Researcher: The surface to be covered is mostly a patch of strands, with some adjoining loops, on a peptidase A2 domain-containing protein from Sulfolobaceae. The binder is a helical minibinder of 76 residues.

The target sequence, possibly a single domain of the protein, is MSKERKNTDILVFPFSEIFGNKVPLIDIFIECPSIGSMIKMKGLIDTGSRYTLLDEEKALYCFNNLDSRYHDLAVINGALTKRYLIKIKLGNSELDVPVSLFSLHSLSLPVVPEIILGREDFLEKFIVTLYKSHFITIYLD

The binder starts as MSKKAQKLVEIHRLLAIASEYAEKAKTEGRMEGLGELAERVLNEIFRAINRRDPARIEQLIQEFRELDARILASPN

Structure prediction before any mutation:
């Protein structure tokens, strides 16, 4: 085995420019059993969201039986909403993250976030910095 | 301060410096496409950091500094 500890202490991502706006998007990987691998997604760092939200179309693409991943109920936007346990990879860190589903509008497909990374089950696990609208750093354990 | 923490602080400082150069090049766009070039080089720095390649990081930061010097030297 390797004698060196594989240690990704920091990841760095530029802000993305979407329709003239600088948006704090990072690259993450989500399991996608329908294709037998992980897929790369753009995730929005969103401190205004308590929970993590996955695009419904991506969820339906990746998971044939999403109900088998049922985790719990959460109140999101005033409604009881199912959350599903999904495996997410960020650098060398692998997390089981409860997610709810949300719908993207069709006009936003190529560059809008495919997942909104919320506080309680994702952001709280890392130190995350935003340097102006230039770059995002994520400090990994 | 531990050596690991010192290294992380140093990396953050270098990122800030490089990103300021890239933004300056884009804002002061005296040469066509200069801002796009600066952004591409900055993205190379991000990749070099994520791959743990400090020699490449220093090379890329130096390229940004030379690019910035060209912008400052250009007449307006």
């Amino acid at each position: 085995m390797s004698k060196e500890r594989k240690n990704t202490d920091i990841l760095v991502f530029p802000f993305s420019e979407i329709f003239g706006n600088k948006v704090p998007l990072i690259d993450i990987f989500i399991e996608c059993p329908s294709i037998g691998s992980m897929i790369k997604m753009k995730g929005l760092i969103d401190t205004g969201s308590r929970y993590t939200l996955l695009d419904e179309e991506k969820a339906l693409y990746c998971f044939n039986n999403l109900d088998s991943r049922y985790h719990d109920l959460a109140v999101i936007n005033g409604a009881l909403t199912k959350r599903y346990l999904i495996k997410i990879k960020l650098g060398n860190s692998e997390l089981d993250v409860p997610v709810s589903l949300f719908s993207l509008h069709s006009l936003s497909l190529p560059v809008v976030p495919e997942i909104i990374l919320g506080r309680e089950d994702f952001l709280e696990k890392f130190i995350v910095t935003l340097y102006k609208s230039h770059f995002i750093t994520i400090y990994l354990d | 301060m531990s050596k690991k923490a010192q290294k992380l602080v140093e990396i953050h400082r270098l990122l800030a410096i490089a990103s300021e150069y890239a933004e300056k090049a884009k804002t002061e766009g005296r040469m066509e496409g200069l801002g796009e070039l600066a952004e591409r080089v900055l993205n190379e720095i991000f990749r070099a950091i994520n791959r743990r390649d400090p020699a490449r990081i220093e090379q890329l930061i130096q390229e940004f500094r030379e690019l910035d010097a060209r912008i400052l030297a250009s007449p307006n």

Modeller: Every structure and binding outcome here is computed from models of the two chains together, and none is measured. Each design is made from, and compared with, the best one so far, called the parent.

Researcher: Is the binder worse after N43→M and N50→M, both in helix 2?

Modeller: Yes, it is predicted to bind worse, so the starting design remains the parent. Both polar amides become flexible hydrophobic side chains. Neither design has a reliable placement on the target, so contacts cannot explain the drop.

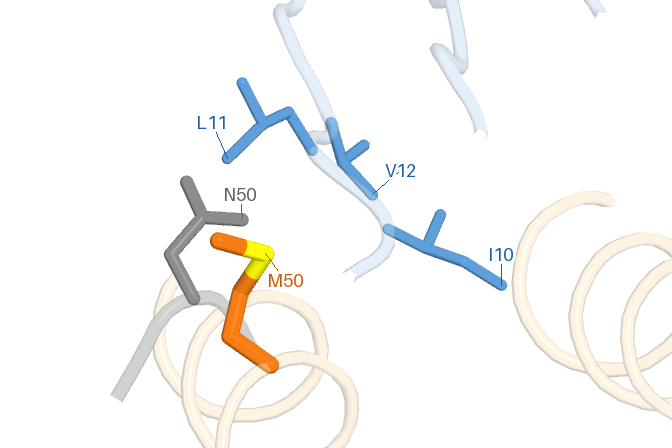
Binder N50→M near target I10, L11 and V12, with the old side chain gray, the new one orange and target residues blue. Here and below, any dashes link polar atoms that lie close in one sampled model; only those that persist from model to model count as bonds in the text.

Researcher: Would A16→P in helix 1, together with N50→D, help or hurt?

Modeller: Hurt, the predictions say, and neither is kept. The binding position is still uncertain. Proline tends to disrupt helices and aspartate adds a charge, but their effects cannot be separated.

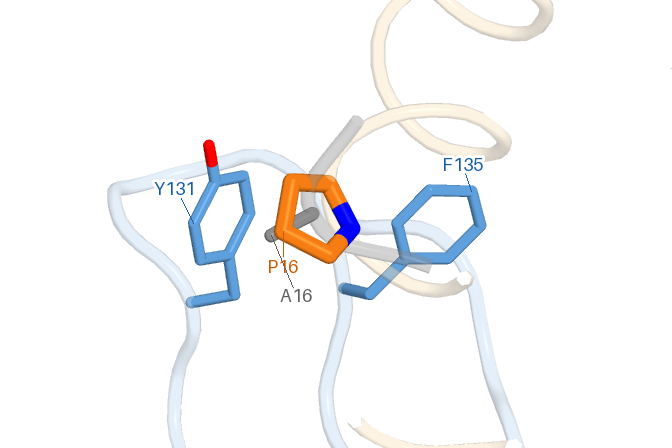
Binder A16→P near target Y131 and F135.

Researcher: Is it true that E20→D in helix 1 would leave binding unaffected?

Modeller: No, predicted binding rises, and this becomes the parent. The binder now settles into a defined position, where its D20 lies against target Y131, hydrogen bonds to target Y131 and H134, and forms a salt bridge with target K132. Aspartate keeps glutamate's charge on a shorter chain, which plausibly positions the carboxylate better.

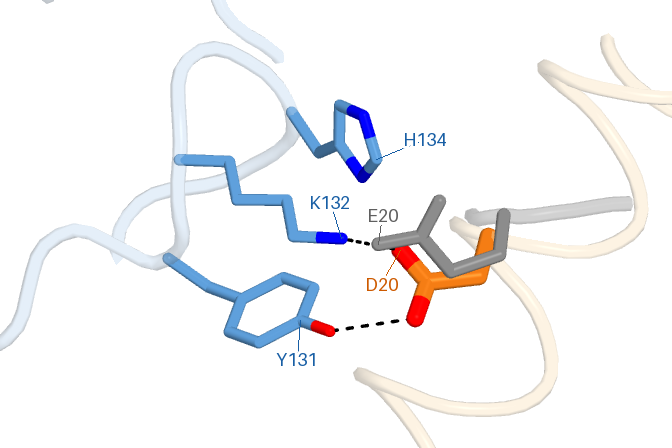
Binder E20→D with target Y131, K132 and H134.

Researcher: Is a design with K4→P and S19→E, both in helix 1, likely to gain or lose affinity?

Modeller: It is expected to lose a great deal, so the parent stays. The parent's K4 hydrogen bonds to the backbone of target N7 and pairs with target D141. Its S19 rests on target H134 and F135, hydrogen bonding to the histidine. The new design has no dependable placement. Losing the lysine or crowding the serine's site could each be responsible.

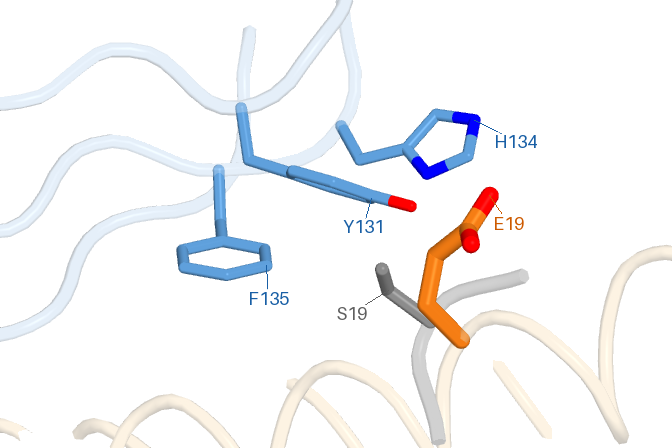
Binder S19→E, laid onto the parent's pose, with target Y131, H134 and F135.

Researcher: How would D20→L, with I49→V in helix 2, change the interaction?

Modeller: It would weaken it sharply in the model, and the pair is dropped. The binder no longer docks convincingly. Leucine cannot reproduce binder D20's hydrogen bonds or salt bridge, while valine shortens the side chain that meets target V12. This design cannot separate those effects.

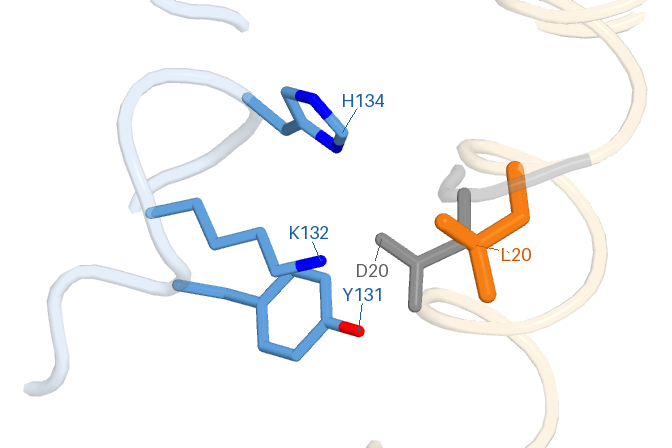
Binder D20→L near target Y131, K132 and H134.

Researcher: Is the binder worse after A16→W and N50→V?

Modeller: Yes, predicted binding is far worse, and the parent stands. The parent's A16 touches target Y131, while its N50 lies against target L11 and hydrogen bonds to the backbone of target V12. Valine's side chain cannot make that bond, and tryptophan may be too bulky. No clear binding position survives.

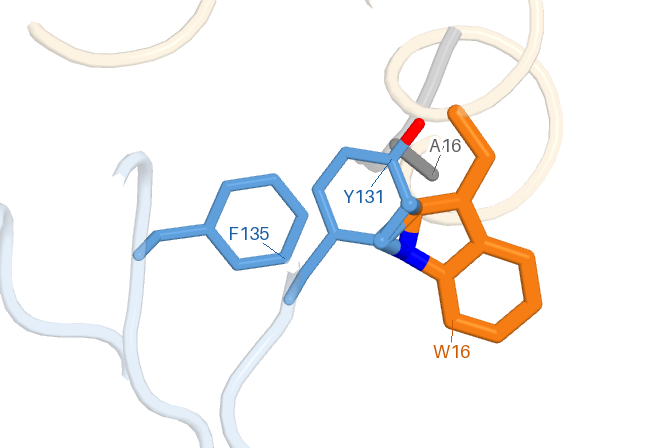
Binder A16→W near target Y131 and F135.

Researcher: Would I49→V help or hurt alongside P54→D in helix 3?

Modeller: Help, by prediction, and both carry forward. Binder V49 still meets target V12, and position 54 has no lasting target contact before or after. Binder R52 loses a hydrogen bond to the backbone of target I10, so contacts don't explain the gain. Valine's acceptability here suggests that D20→L causes the loss in the earlier pairing.

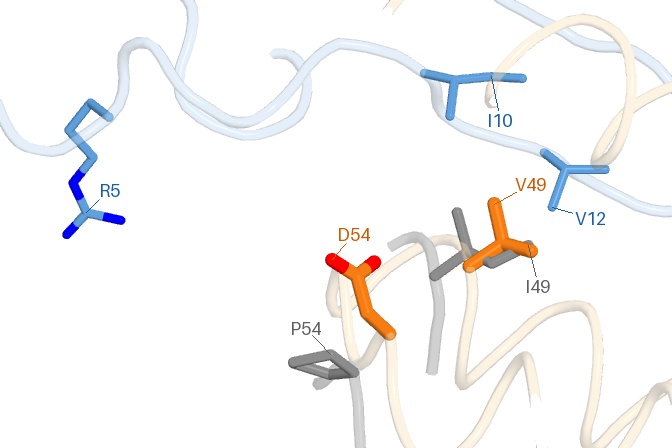
Binder I49→V and P54→D with target R5, I10 and V12.

Researcher: Would K4→H with N50→W leave binding unaffected?

Modeller: No, computed binding drops steeply, and both are discarded. Binder position 4 moves from target D9 to target N7 and T8. Tryptophan loses the asparagine's hold on target L11 and V12, and binder V49 also leaves target V12. Binder H12 gains a hydrogen bond to target T129, which apparently cannot compensate for the lost strand contacts.

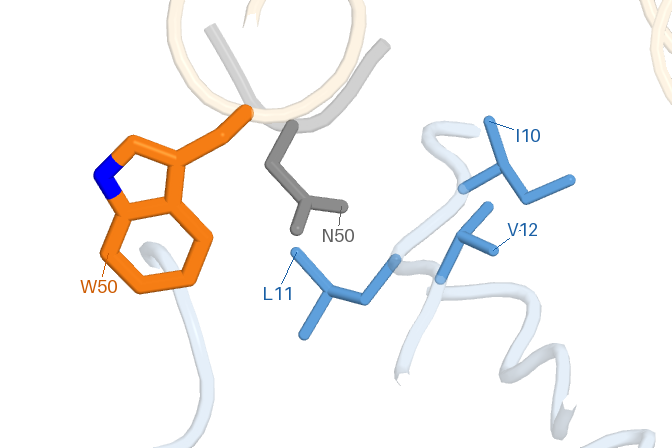
Binder N50→W near target I10, L11 and V12.

Researcher: With L8→Q in helix 1 and R52→G in a loop, is affinity likely to rise or fall?

Modeller: It is predicted to rise, giving a new parent. Binder position 8 moves from target D9 and I10 to target Y139, while binder I11 picks up target I10. Glycine gives up the arginine's salt bridge with target D9 and only grazes target T8, and binder D20 loses its bond to target H134. Glycine might relax the loop, but neither replacement can be credited alone.

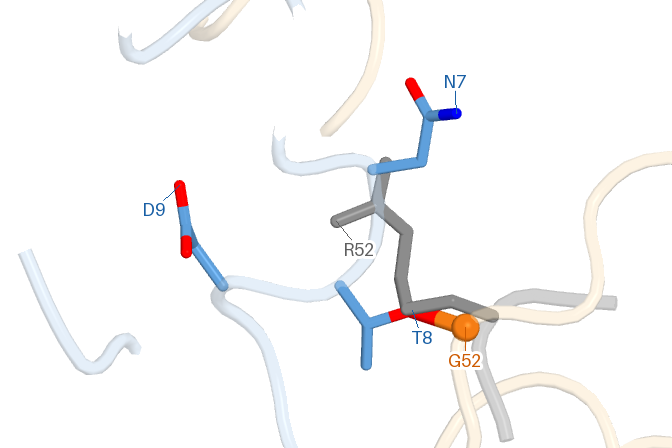
Binder R52→G near target N7, T8 and D9.

Researcher: How would F64→Q in helix 3 change the interaction?

Modeller: It would strengthen the modelled interaction, and it is kept. Neither side chain consistently reaches the target, so the effect is presumably indirect. Elsewhere, binder K4 gains a hydrogen bond to the backbone of target L140, while target D9 gains a salt bridge with binder K7 and contact with binder Q8.

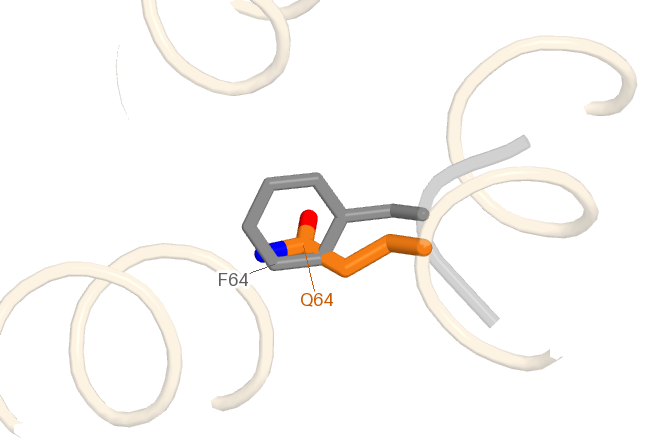
Binder F64→Q, with no target residue close enough to draw.

Researcher: Is the binder worse after A16→M, plus L37→E in helix 2?

Modeller: No, predicted binding is about the same, and the parent stays. Methionine keeps the alanine's contact with target Y131 and adds target F135, while binder position 37 stays out of the interface. A flexible hydrophobic side chain seems to fit beside these rings without clear benefit.

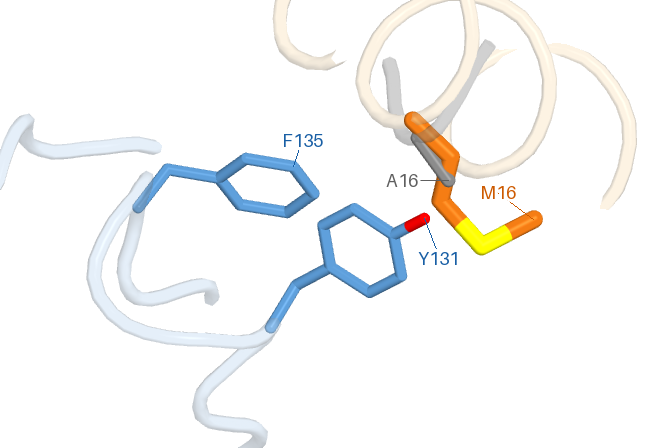
Binder A16→M with target Y131 and F135.

Researcher: Would F46→I and R51→D, both in helix 2, help or hurt?

Modeller: Neither, really, in the predictions, so they are not adopted. Isoleucine still covers target V12 and P14 but misses target F135, and binder position 51 only brushes the target either way. Binder E23 gains a salt bridge with target K22 as binder K4 loses contacts with target L140 and D141, so the changes may cancel.

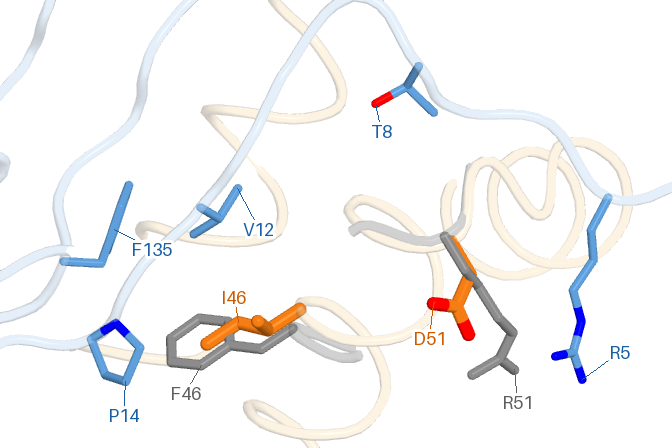
Binder F46→I and R51→D with target R5, T8, V12, P14 and F135.

Researcher: Is binding unaffected by N50→F with R51→Q?

Modeller: No, it is predicted to drop heavily, and the parent remains. The binder shifts: its F50 lands on target D27, F29 and K40, abandoning the asparagine's contacts with target T8, L11 and V12. Binder Q51 finds no lasting partner, and binder K7 loses its salt bridge with target D9. The ring's new packing seems a poor substitute for the amide's bond to the strand.

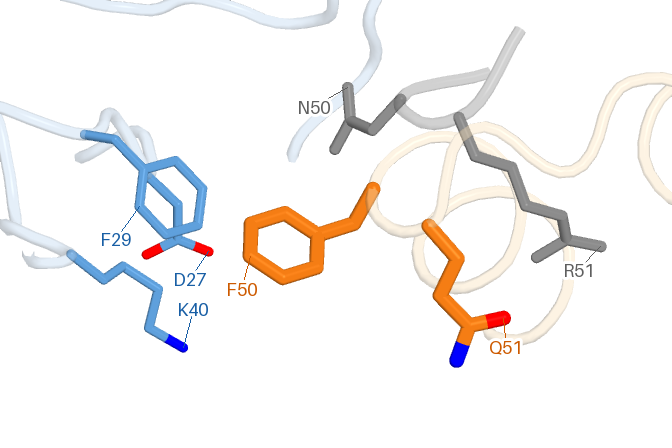
Binder N50→F and R51→Q near target D27, F29 and K40, with the parent laid onto the new pose.

Researcher: Should I11→L in helix 1, with P75→L in helix 3, gain or lose affinity?

Modeller: A gain is predicted, and this becomes the parent. Binder position 11 lets go of target I10, and position 75 has no persistent contact either way. Binder F46 gains target F13, and binder K4 trades its bonds to the backbone of target L140 and D141 for a salt bridge with the latter. Leucine suits helices better than isoleucine or proline, which may matter, but contacts don't settle the cause.

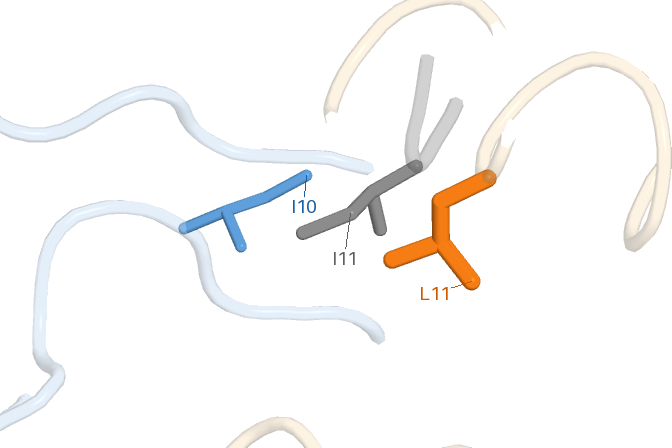
Binder I11→L near target I10.

Researcher: How would A16→L with N50→L change the interaction?

Modeller: It would greatly weaken predicted binding, so neither is kept. The binder cannot be placed reliably. The parent's A16 meets target Y131 and F135, where methionine is tolerated, so suspicion falls on position 50. Leucine resembles asparagine in size, but its side chain cannot hydrogen bond to target V12.

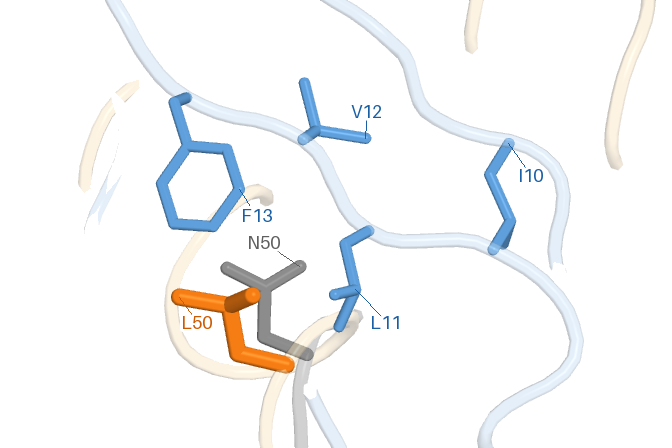
Binder N50→L, laid onto the parent's pose, with target I10, L11, V12 and F13.

Researcher: Is the binder worse after F46→W and N50→V?

Modeller: Yes, far worse by prediction, and the parent stands. No trustworthy placement emerges. Tryptophan may overfill binder F46's site on target V12, F13, P14 and F135, but valine again removes the hydrogen bond to the strand, which could suffice.

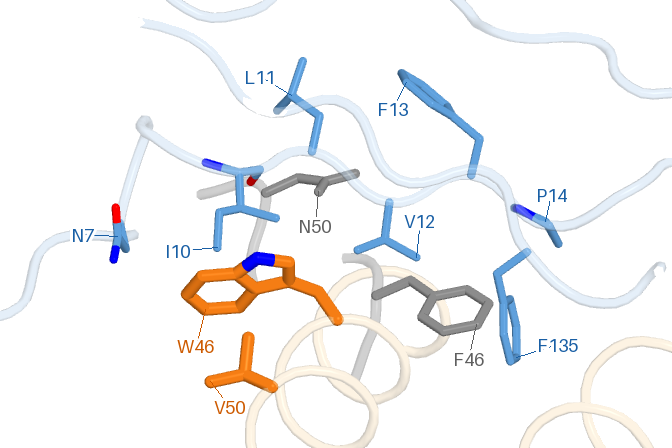
Binder F46→W and N50→V near target L11, V12, F13, P14 and F135.

Researcher: Would K4→R with D54→S help or hurt?

Modeller: Neither, in the model, so the parent is unchanged. Arginine preserves the positive charge and the salt bridge with target D9, though not that with target D141. Binder S54 merely skims target K6.

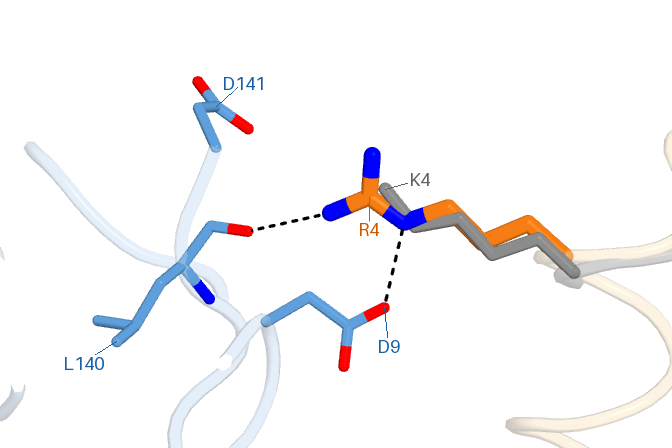
Binder K4→R with target D9, L140 and D141.

Researcher: Would H12→L in helix 1 leave binding unaffected?

Modeller: Yes, predicted binding is essentially unaffected, and histidine stays. Leucine keeps target T137 and exchanges target F135 for target I10 and Y139, while binder Q8 loses that tyrosine. This site appears to accept either kind of packing.

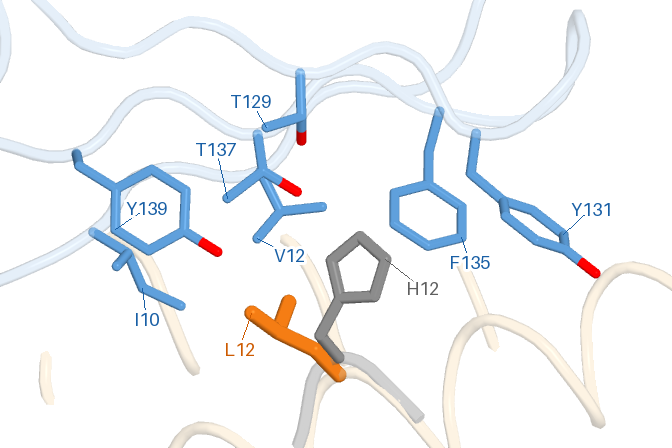
Binder H12→L with target I10, F135, T137 and Y139.

Researcher: Is D20→F with D54→L likely to gain or lose affinity?

Modeller: A large loss is predicted, and both are dropped. Phenylalanine forfeits the hydrogen bond to target Y131 and the salt bridge with target K132 without finding a stable contact. Binder L54 only grazes target K6. As with D20→L, losing the carboxylate is the likelier cause.

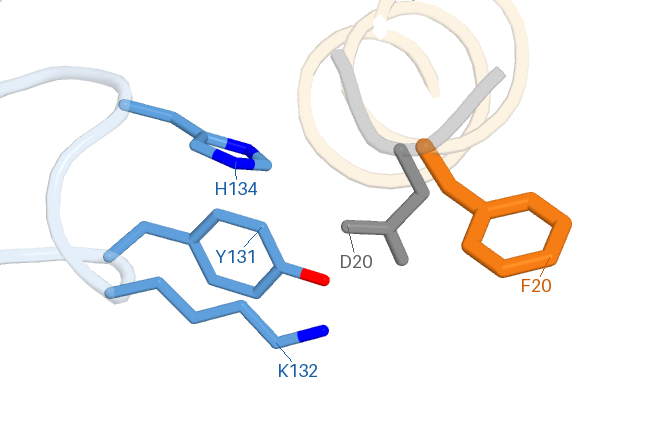
Binder D20→F near target Y131, K132 and H134.

Researcher: Which design is best overall?

Modeller: The one carrying L8→Q, I11→L, E20→D, I49→V, R52→G, P54→D, F64→Q and P75→L. It is predicted to bind far better than the start, with a confidently modelled interface.

Its sequence is MSKKAQKQVELHRLLAIASDYAEKAKTEGRMEGLGELAERVLNEIFRAVNRGDDARIEQLIQEQRELDARILASLN

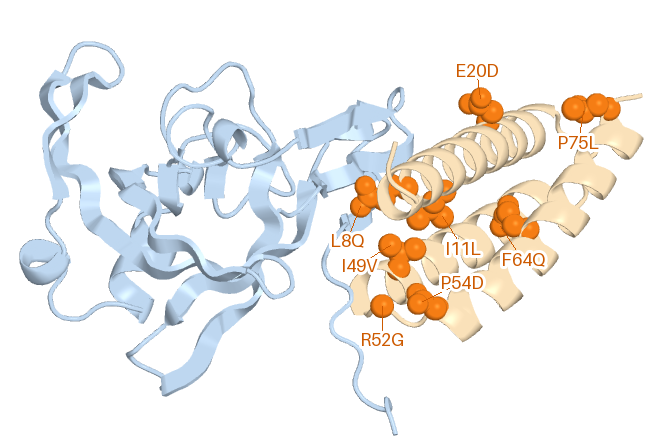
The final complex, with the target pale blue, the binder pale orange and side chains that differ from the start as orange spheres.

Researcher: What does this target want from a binder?

Modeller: The predictions favor short polar side chains around a hydrophobic centre. Binder position 20 does best with aspartate, facing target Y131 and K132. Position 50 does best with asparagine, bonded to the backbone of target V12. Every design replacing it fares worse, although each includes another replacement.

In the centre, binder L15, A16 and F46 together cover target V12, F13, P14, Y131 and F135. Methionine at 16, isoleucine at 46 and leucine at 12 appear tolerated. At the edges, the models favor a positive residue at binder position 4 near target D9 and D141, and a small hydrogen-bonding one at 19 against target H134, with binder E23 pairing with target K22.

They argue against hydrophobic replacements at binder positions 20 and 50. Less certainly, since none is tested alone, they also disfavor proline in helix 1, glutamate at 19 and tryptophan at 16 or 46.